An aspartate in a loop next to a helix is the most distinctive residue of this site on a DUF6291 domain-containing protein from Alistipes. Its negative charge lies near a methionine and a helical patch of alanine and leucines. The binder is a nanobody (VHH) of 114 residues, numbered sequentially along the chain rather than by an antibody scheme. Nothing here is measured in the laboratory: structures and binding effects alike are computed.

Target sequence: MSTPKADAKERNGFTFFRSFRDAVEMTDRDDQLVLYKAIANYALDGVEPDVSALGALGRLCWTAIRPNIKSGIIRYRN

Starting nanobody: QVQLVESGGGLVQVGGSLRLSCVVSGSIFSIAAVGWYRQAPGKRREMVADIYGDYPPIYAGSVKGRFTISRDNAKKTSYLQMNNVKPEDTGVYYCRLSLKVAYWGQGTQVTVSS

Modelled complex:
Amino acid sequence: MSTPKADAKERNGFTFFRSFRDAVEMTDRDDQLVLYKAIANYALDGVEPDVSALGALGRLCWTAIRPNIKSGIIRYRN
Amino acid sequence: QVQLVESGGGLVQVGGSLRLSCVVSGSIFSIAAVGWYRQAPGKRREMVADIYGDYPPIYAGSVKGRFTISRDNAKKTSYLQMNNVKPEDTGVYYCRLSLKVAYWGQGTQVTVSS
Repeated sequence: MSTPKADAKERNGFTFFRSFRDAVEMTDRDDQLVLYKAIANYALDGVEPDVSALGALGRLCWTAIRPNIKSGIIRYRN
Repeated sequence: QVQLVESGGGLVQVGGSLRLSCVVSGSIFSIAAVGWYRQAPGKRREMVADIYGDYPPIYAGSVKGRFTISRDNAKKTSYLQMNNVKPEDTGVYYCRLSLKVAYWGQGTQVTVSS
């Protein structure tokens, strides 16, 4: 059984733009929980959320904000 | 105030069809996400279909190709057309409206019999 690689740098923080919060706050409580966790986990660890847990508005919210989060990840890695 | 009233549930044979309706009182119908959720006994409530704006509807994988959500903004009514129903489709079906908060109907029972 092989061990996982341990050479990835942990990101300590990221910019959470006001636009992320404004978009997420359009959704209900259950979708907000998924979305806030998705923002943090994706920005810090590159982990994609399970979008099947989101309603239509929640999925649109994620689609709208994800590229901005990804851009931040790319800038951090460069 | 927002009220949601589901109708159209009942007994349906495997492979049959059923149409659920949800009449909404409230001005937010046309600007909210409109959806149908279901809950079988002892299970968590799950999304079946949901629609927002003019974007294509989304569906649970287990119902895709069999169920169709639609809405009529003038009548403030959401519809769920259930085709080729299976025993696993049995449950209480809830209409949902969502913008900042979720609003739920009281549910309508669908029972699929062989």

In the starting model, the binder's CDR3 meets the aspartate, target D28. Binder R96 forms a salt bridge with it, S98 hydrogen-bonds to it and A102 rests against it, while K100 makes a backbone-to-backbone hydrogen bond with target M26. The binder's CDR2 covers the helical patch. D50 lies against target A56 and hydrogen-bonds to its backbone, Y52 sits on target A56, L57 and L60, Y55 leans on target L60, and I58 contacts target G55, A56 and R59.

Every swap is in the binder. Each trial is built on and compared with the reference, the best design up to that point, which is initially the starting nanobody.

Trial 1 makes two swaps in CDR3, L99->F/V101->L, and predicted affinity rises. L99 only grazes target M26 and L57, whereas F99 settles against M26. Position 101 stays at the fringe of target D28 with either side chain. Aromatic rings pair well with methionine's polarizable side chain, so F99 is a plausible source of the gain, but the swaps are made together and neither can be credited alone. Both enter the reference.

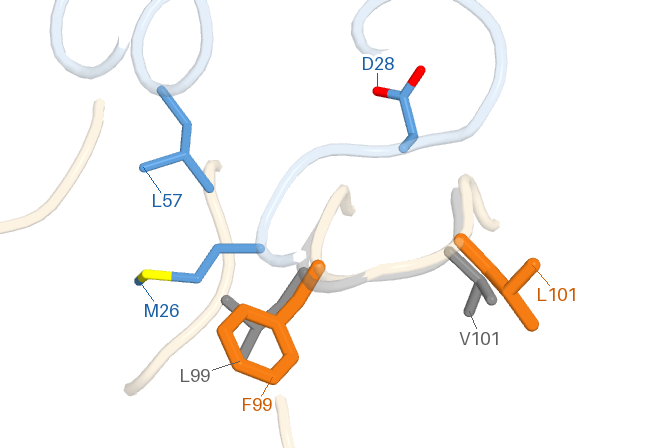
L99->F/V101->L near target M26, D28 and L57, with old side chains in gray, new ones in orange and target residues in blue. In every panel, a dashed line is a polar contact in that particular model; a bond that most other predictions lack is treated as absent in the text.

In trial 2, K100->N in CDR3 is predicted to be deleterious. The backbone hydrogen bond to target M26 survives, but the short, polar asparagine gives up the lysine's packing against that residue. Elsewhere, binder D50 gains contact with target G55. Lysine's long hydrocarbon stem may suit the methionine better than an amide does. The reference keeps K100.

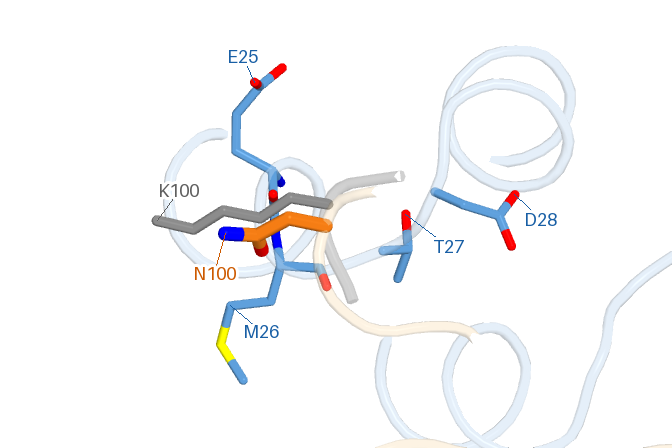
K100->N beside target E25, M26, T27 and D28.

Trial 3 tries K100->T, and the modelled interface deteriorates. Threonine keeps both the hydrogen bond and the packing with target M26. Binder D50 reaches target G55, R96 adds a salt bridge to target D31, and F99 makes a backbone hydrogen bond with target D28, although S98 stops packing against D28. These contacts do not explain the decline, and they show that contact with M26 is not all that matters at position 100. The swap is dropped.

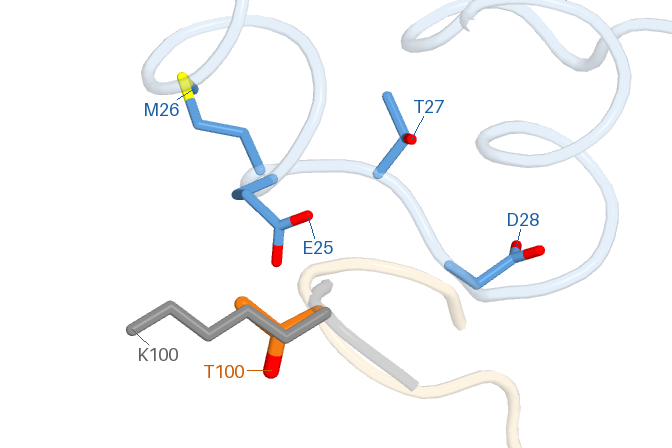
K100->T with target residues E25 to D28.

With Y52->E in CDR2, trial 4, predicted affinity falls sharply. The tyrosine lies across target A56, L57 and L60, while the glutamate variant cannot be placed on the target with confidence. A likely reason is that a broad ring suits this nonpolar patch, where a carboxylate would shed water without finding a charged partner. Y52 stays.

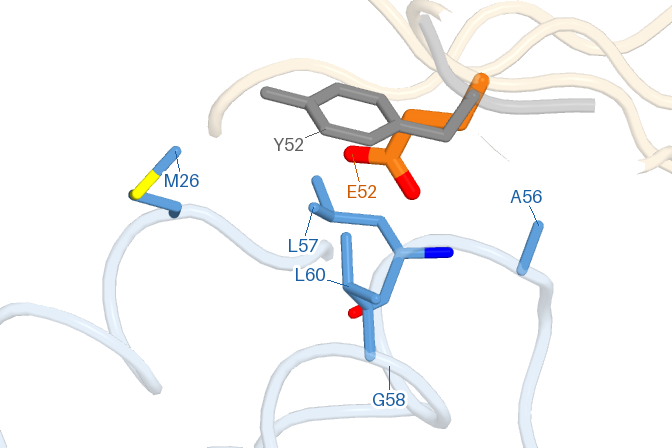
Y52->E laid onto the earlier design's pose, near target M26, A56, L57, G58 and L60.

Trial 5 shortens a CDR2 side chain with I51->V, which is predicted to be beneficial. Both residues make only marginal contact with target A56, and the other change is that binder S98 no longer packs against target D28. The contacts offer no explanation, though the smaller side chain might subtly alter how its neighbors D50 and Y52 sit. V51 joins the reference.

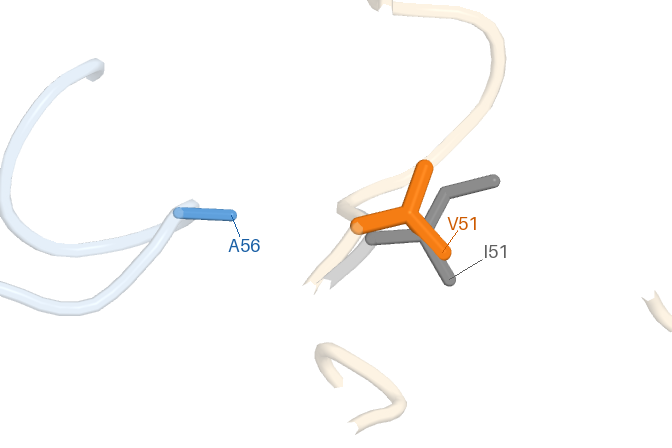
I51->V next to target A56.

Trial 6 is K100->R, and the modelled interface deteriorates severely. Lysine lies against target M26 and holds it by a backbone hydrogen bond, but the arginine variant has no reliable pose. Positive charge alone is evidently insufficient here, and the broad guanidinium group may fit less well than lysine's slim tip. The reference is unchanged.

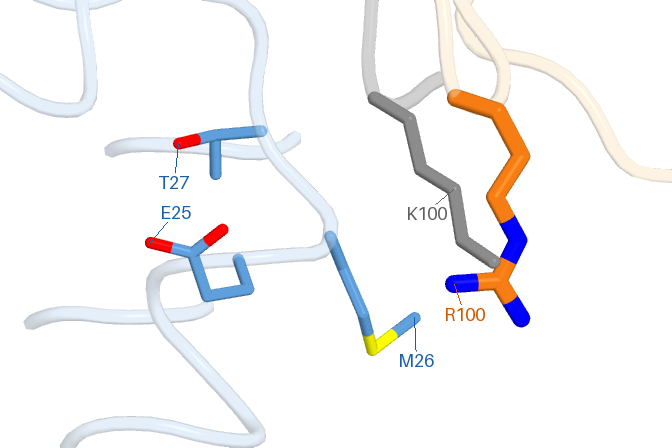
K100->R laid onto the earlier design's pose, beside target E25, M26 and T27.

In trial 7, K100->N is made on the reference that now carries V51, and predicted affinity falls steeply. In trial 2 this swap retained the backbone bond to target M26, but now the placement of the whole binder is uncertain. The direction agrees in both backgrounds, and the contacts do not reveal why the size differs. Lysine is retained.

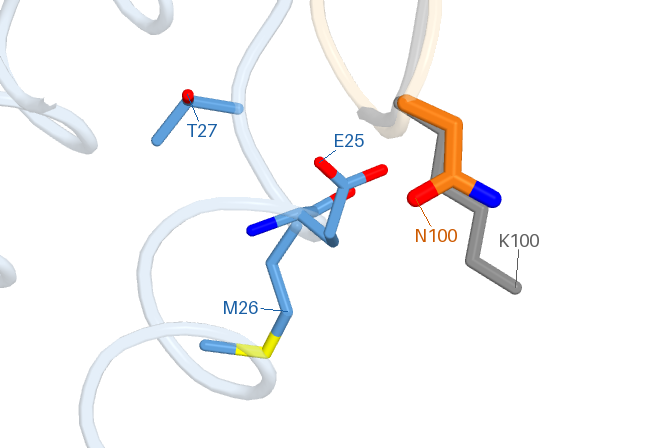
K100->N near target E25, M26 and T27.

Trial 8 moves to CDR1 with A33->V, predicted to be strongly deleterious. The alanine just brushes target L57, and with valine no dependable complex emerges. A light contact need not mean spare room: the branched side chain may crowd the target helix or the binder's own loops. A33 remains.

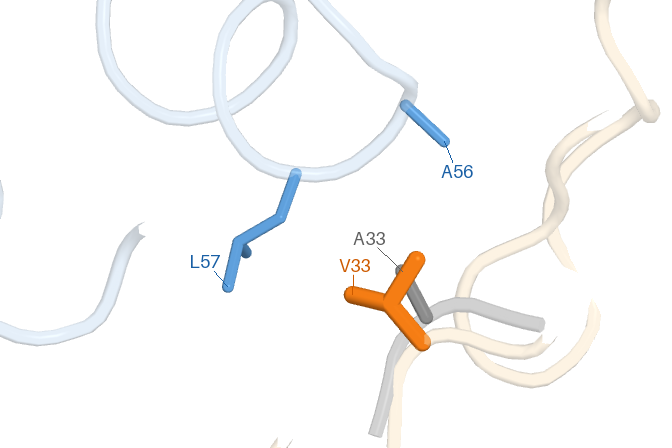
A33->V beside target A56 and L57.

For R96->N in CDR3, trial 9, the result is a large fall in predicted affinity. Arginine forms a salt bridge with target D28, whereas the asparagine variant finds no convincing position on the target. Being short and neutral, asparagine probably lacks both the reach and the charge to pair with the aspartate. The swap is discarded.

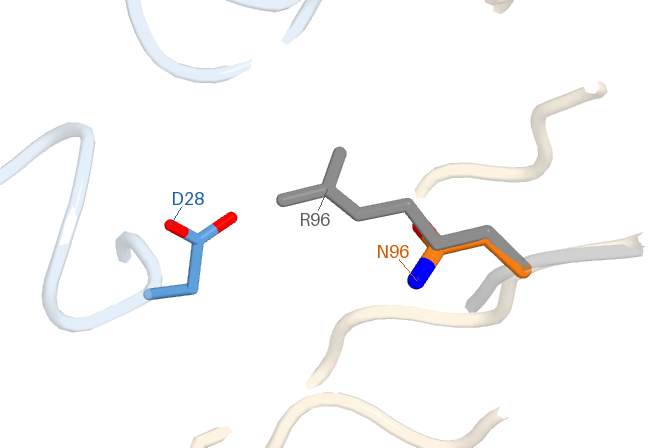
R96->N laid onto the earlier design's pose, with target D28.

Trial 10 makes I58->V in CDR2, and the modelled interface deteriorates. Isoleucine spans target G55, A56 and R59, but valine retains only R59. Glycine and alanine offer little side chain to meet a partner, so isoleucine's extra carbon probably helps it reach this flat end of the helix. The reference keeps I58.

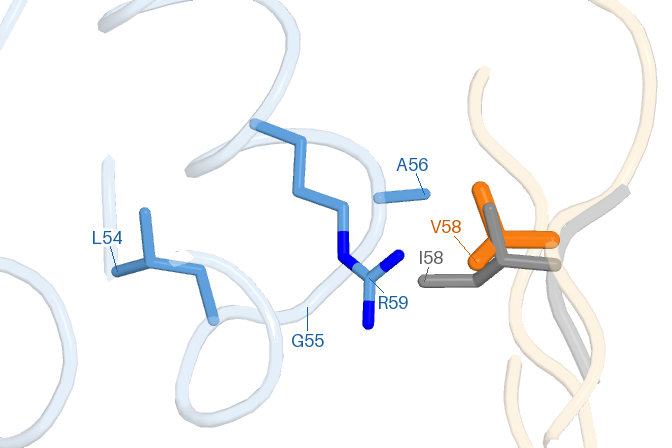
I58->V near target L54, G55, A56 and R59.

Trial 11 combines Y52->L/L101->R, and predicted affinity falls by a wide margin. L52 keeps target L57 and L60, loses A56 and picks up M26 and C61, which suggests a shift in how the binder sits. L101 skims target D28 and R29, while R101 skims T27 and D28 without forming a salt bridge. Losing the ring or placing a positive charge near target R29 could each be costly, and the trial cannot separate them. Neither swap is kept.

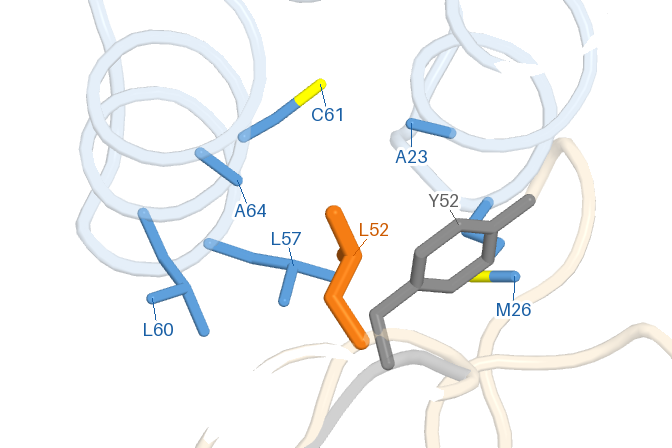
Y52->L, with the old binder laid onto the new pose, among target A23, M26, L57, L60, C61 and A64.

The pair in trial 12, I58->Y/S98->A, is predicted to be highly deleterious. Y58 still lies against target A56 and R59 but loses G55. Alanine lacks the hydroxyl with which S98 hydrogen-bonds to target D28, and it makes only glancing contact with D28 and L57. Each swap removes an interaction, so either or both may be responsible. The reference stands.

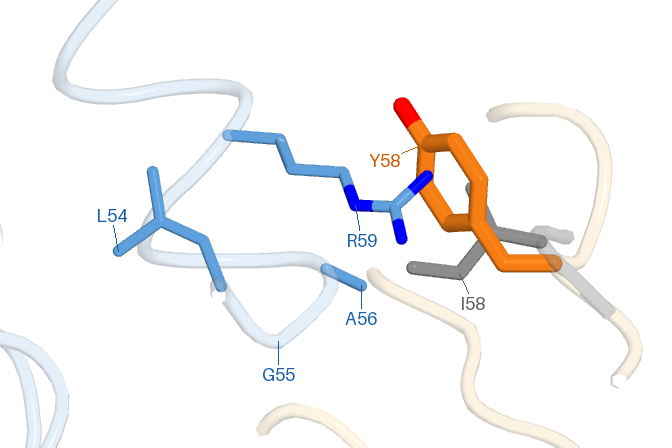
I58->Y beside target L54, G55, A56 and R59.

Under D50->N/Y55->F, both in CDR2, the modelled interface of trial 13 deteriorates drastically. In the reference, D50 hydrogen-bonds to the backbone of target A56 and Y55 rests on target L60, but the variant yields no trustworthy pose. A carboxylate suits the exposed backbone NH groups at the start of a helix, and a neutral amide may do so less well. That remains an inference, because Y55 loses its hydroxyl at the same time. Both swaps are dropped.

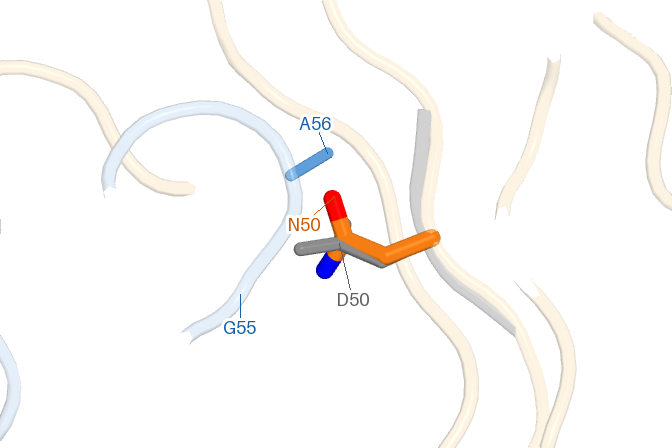
D50->N laid onto the earlier design's pose, near target G55 and A56.

Trial 14 tests R96->K, and predicted affinity rises. Lysine preserves the salt bridge with target D28, and binder S98 regains its packing against that residue. Taken with trial 9, this suggests that position 96 needs a long, positively charged side chain, and that lysine's smaller head may let the neighboring serine fit more closely. K96 is carried into the reference.

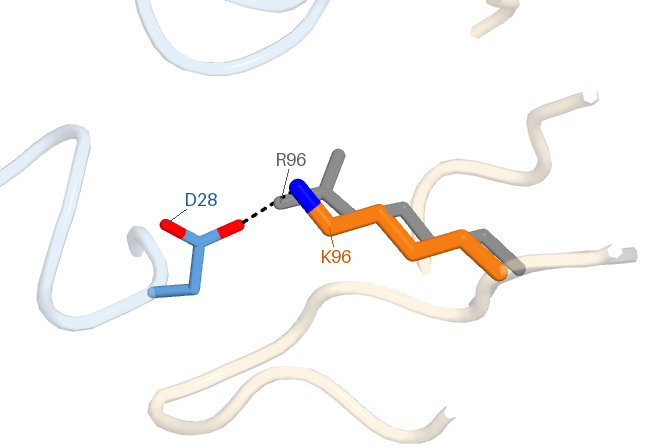
R96->K with target D28.

In trial 15, Y55->V is predicted to be neutral. The tyrosine's contact with target L60 disappears and valine makes no lasting contact of its own, while binder K100 gains a backbone hydrogen bond to target R29. Either the ring contributes little or the new bond offsets its loss. With no clear gain, the reference keeps Y55.

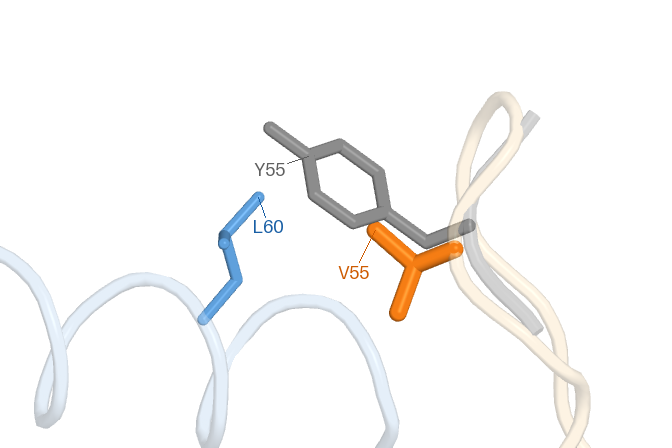
Y55->V next to target L60.

Trial 16 brings Y52->Q, and the modelled interface deteriorates. Glutamine touches target A56, L57 and L60 just as tyrosine does, so the identity of the partners does not account for the result. A flexible, polar amide probably covers this hydrophobic surface less effectively than a flat ring. Tyrosine is retained.

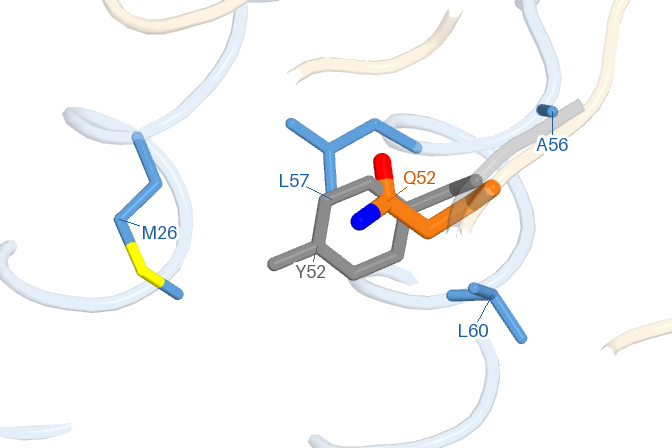
Y52->Q near target M26, A56, L57 and L60.

With Y52->R in trial 17, predicted affinity falls heavily. The ring's contacts with target A56, L57 and L60 give way to a model in which the binder's position is unresolved. Both charge signs fare badly here, consistent with a nonpolar patch that favors an uncharged aromatic partner. The swap is not kept.

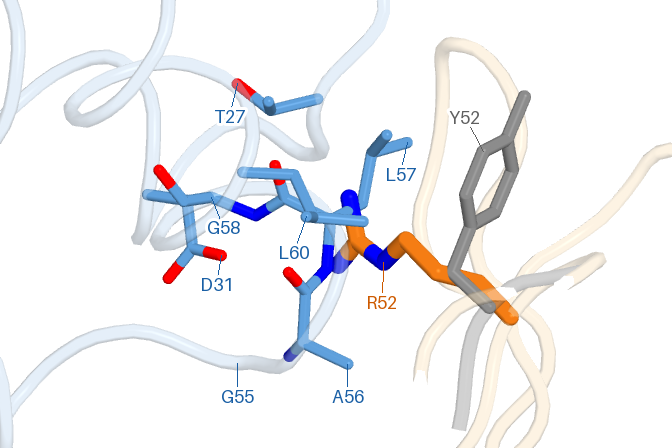
Y52->R laid onto the earlier design's pose, with target T27, D31, G55, A56, L57, G58 and L60.

Trial 18 removes a CDR3 side chain with F99->G, which is predicted to be very deleterious. The ring's contact with target M26 is gone. G99 makes a backbone hydrogen bond with target D28 and binder K100 gains a salt bridge to target E25, but S98 loses both its hydrogen bond and its packing with D28, and L101 comes away from target R29. The phenylalanine therefore seems to cover M26 and also help keep the loop in shape, whereas flexible glycine lets it rearrange. F99 stays.

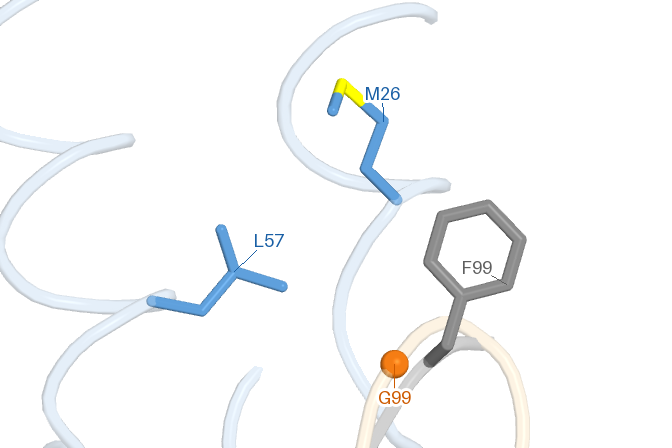
F99->G beside target M26 and L57.

The best design overall is the reference set in trial 14, which differs from the start by I51->V/R96->K/L99->F/V101->L. Its predicted affinity is far higher than that of the starting nanobody, although the modelled interface carries only moderate confidence.

Final nanobody: QVQLVESGGGLVQVGGSLRLSCVVSGSIFSIAAVGWYRQAPGKRREMVADVYGDYPPIYAGSVKGRFTISRDNAKKTSYLQMNNVKPEDTGVYYCKLSFKLAYWGQGTQVTVSS

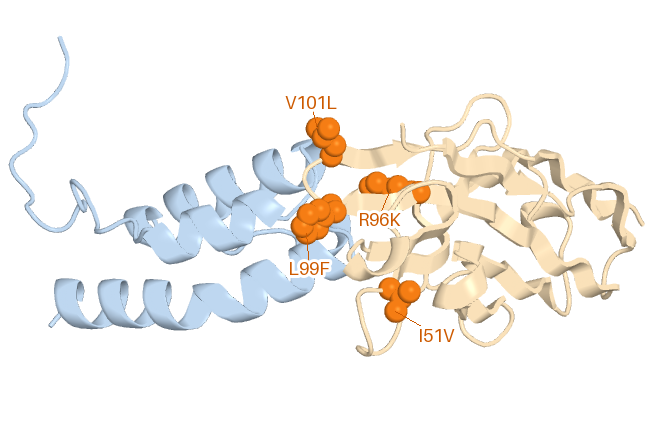
The whole final complex, with the target in pale blue, the binder in pale orange and the side chains that differ from the start as orange spheres.

Against this target, the predictions favor a binder that pairs with the charge of D28 while covering the nonpolar surface nearby. In CDR3, that means a long, positive side chain at position 96, with lysine preferred to arginine. The best model also has the S98 hydroxyl and A102 at target D28 and L101 against target R29, though none of these is tested alone. At target M26, the predictions favor a large hydrophobic residue such as F99, alongside K100, which outperforms asparagine, threonine and arginine.

On the helical patch, they favor the aromatic Y52 over target A56, L57 and L60, the reach of I58 across target G55, A56 and R59, valine at binder position 51 and a small alanine at 33. D50 is worth keeping for its bond to the A56 backbone, though its role is not isolated, and position 55 tolerates valine. The swaps to avoid, by these predictions, are charged residues or glutamine at 52, a short neutral residue at 96, glycine at 99, added bulk at 33, a shorter side chain at 58 and the tested replacements for K100, even where they bring new polar contacts.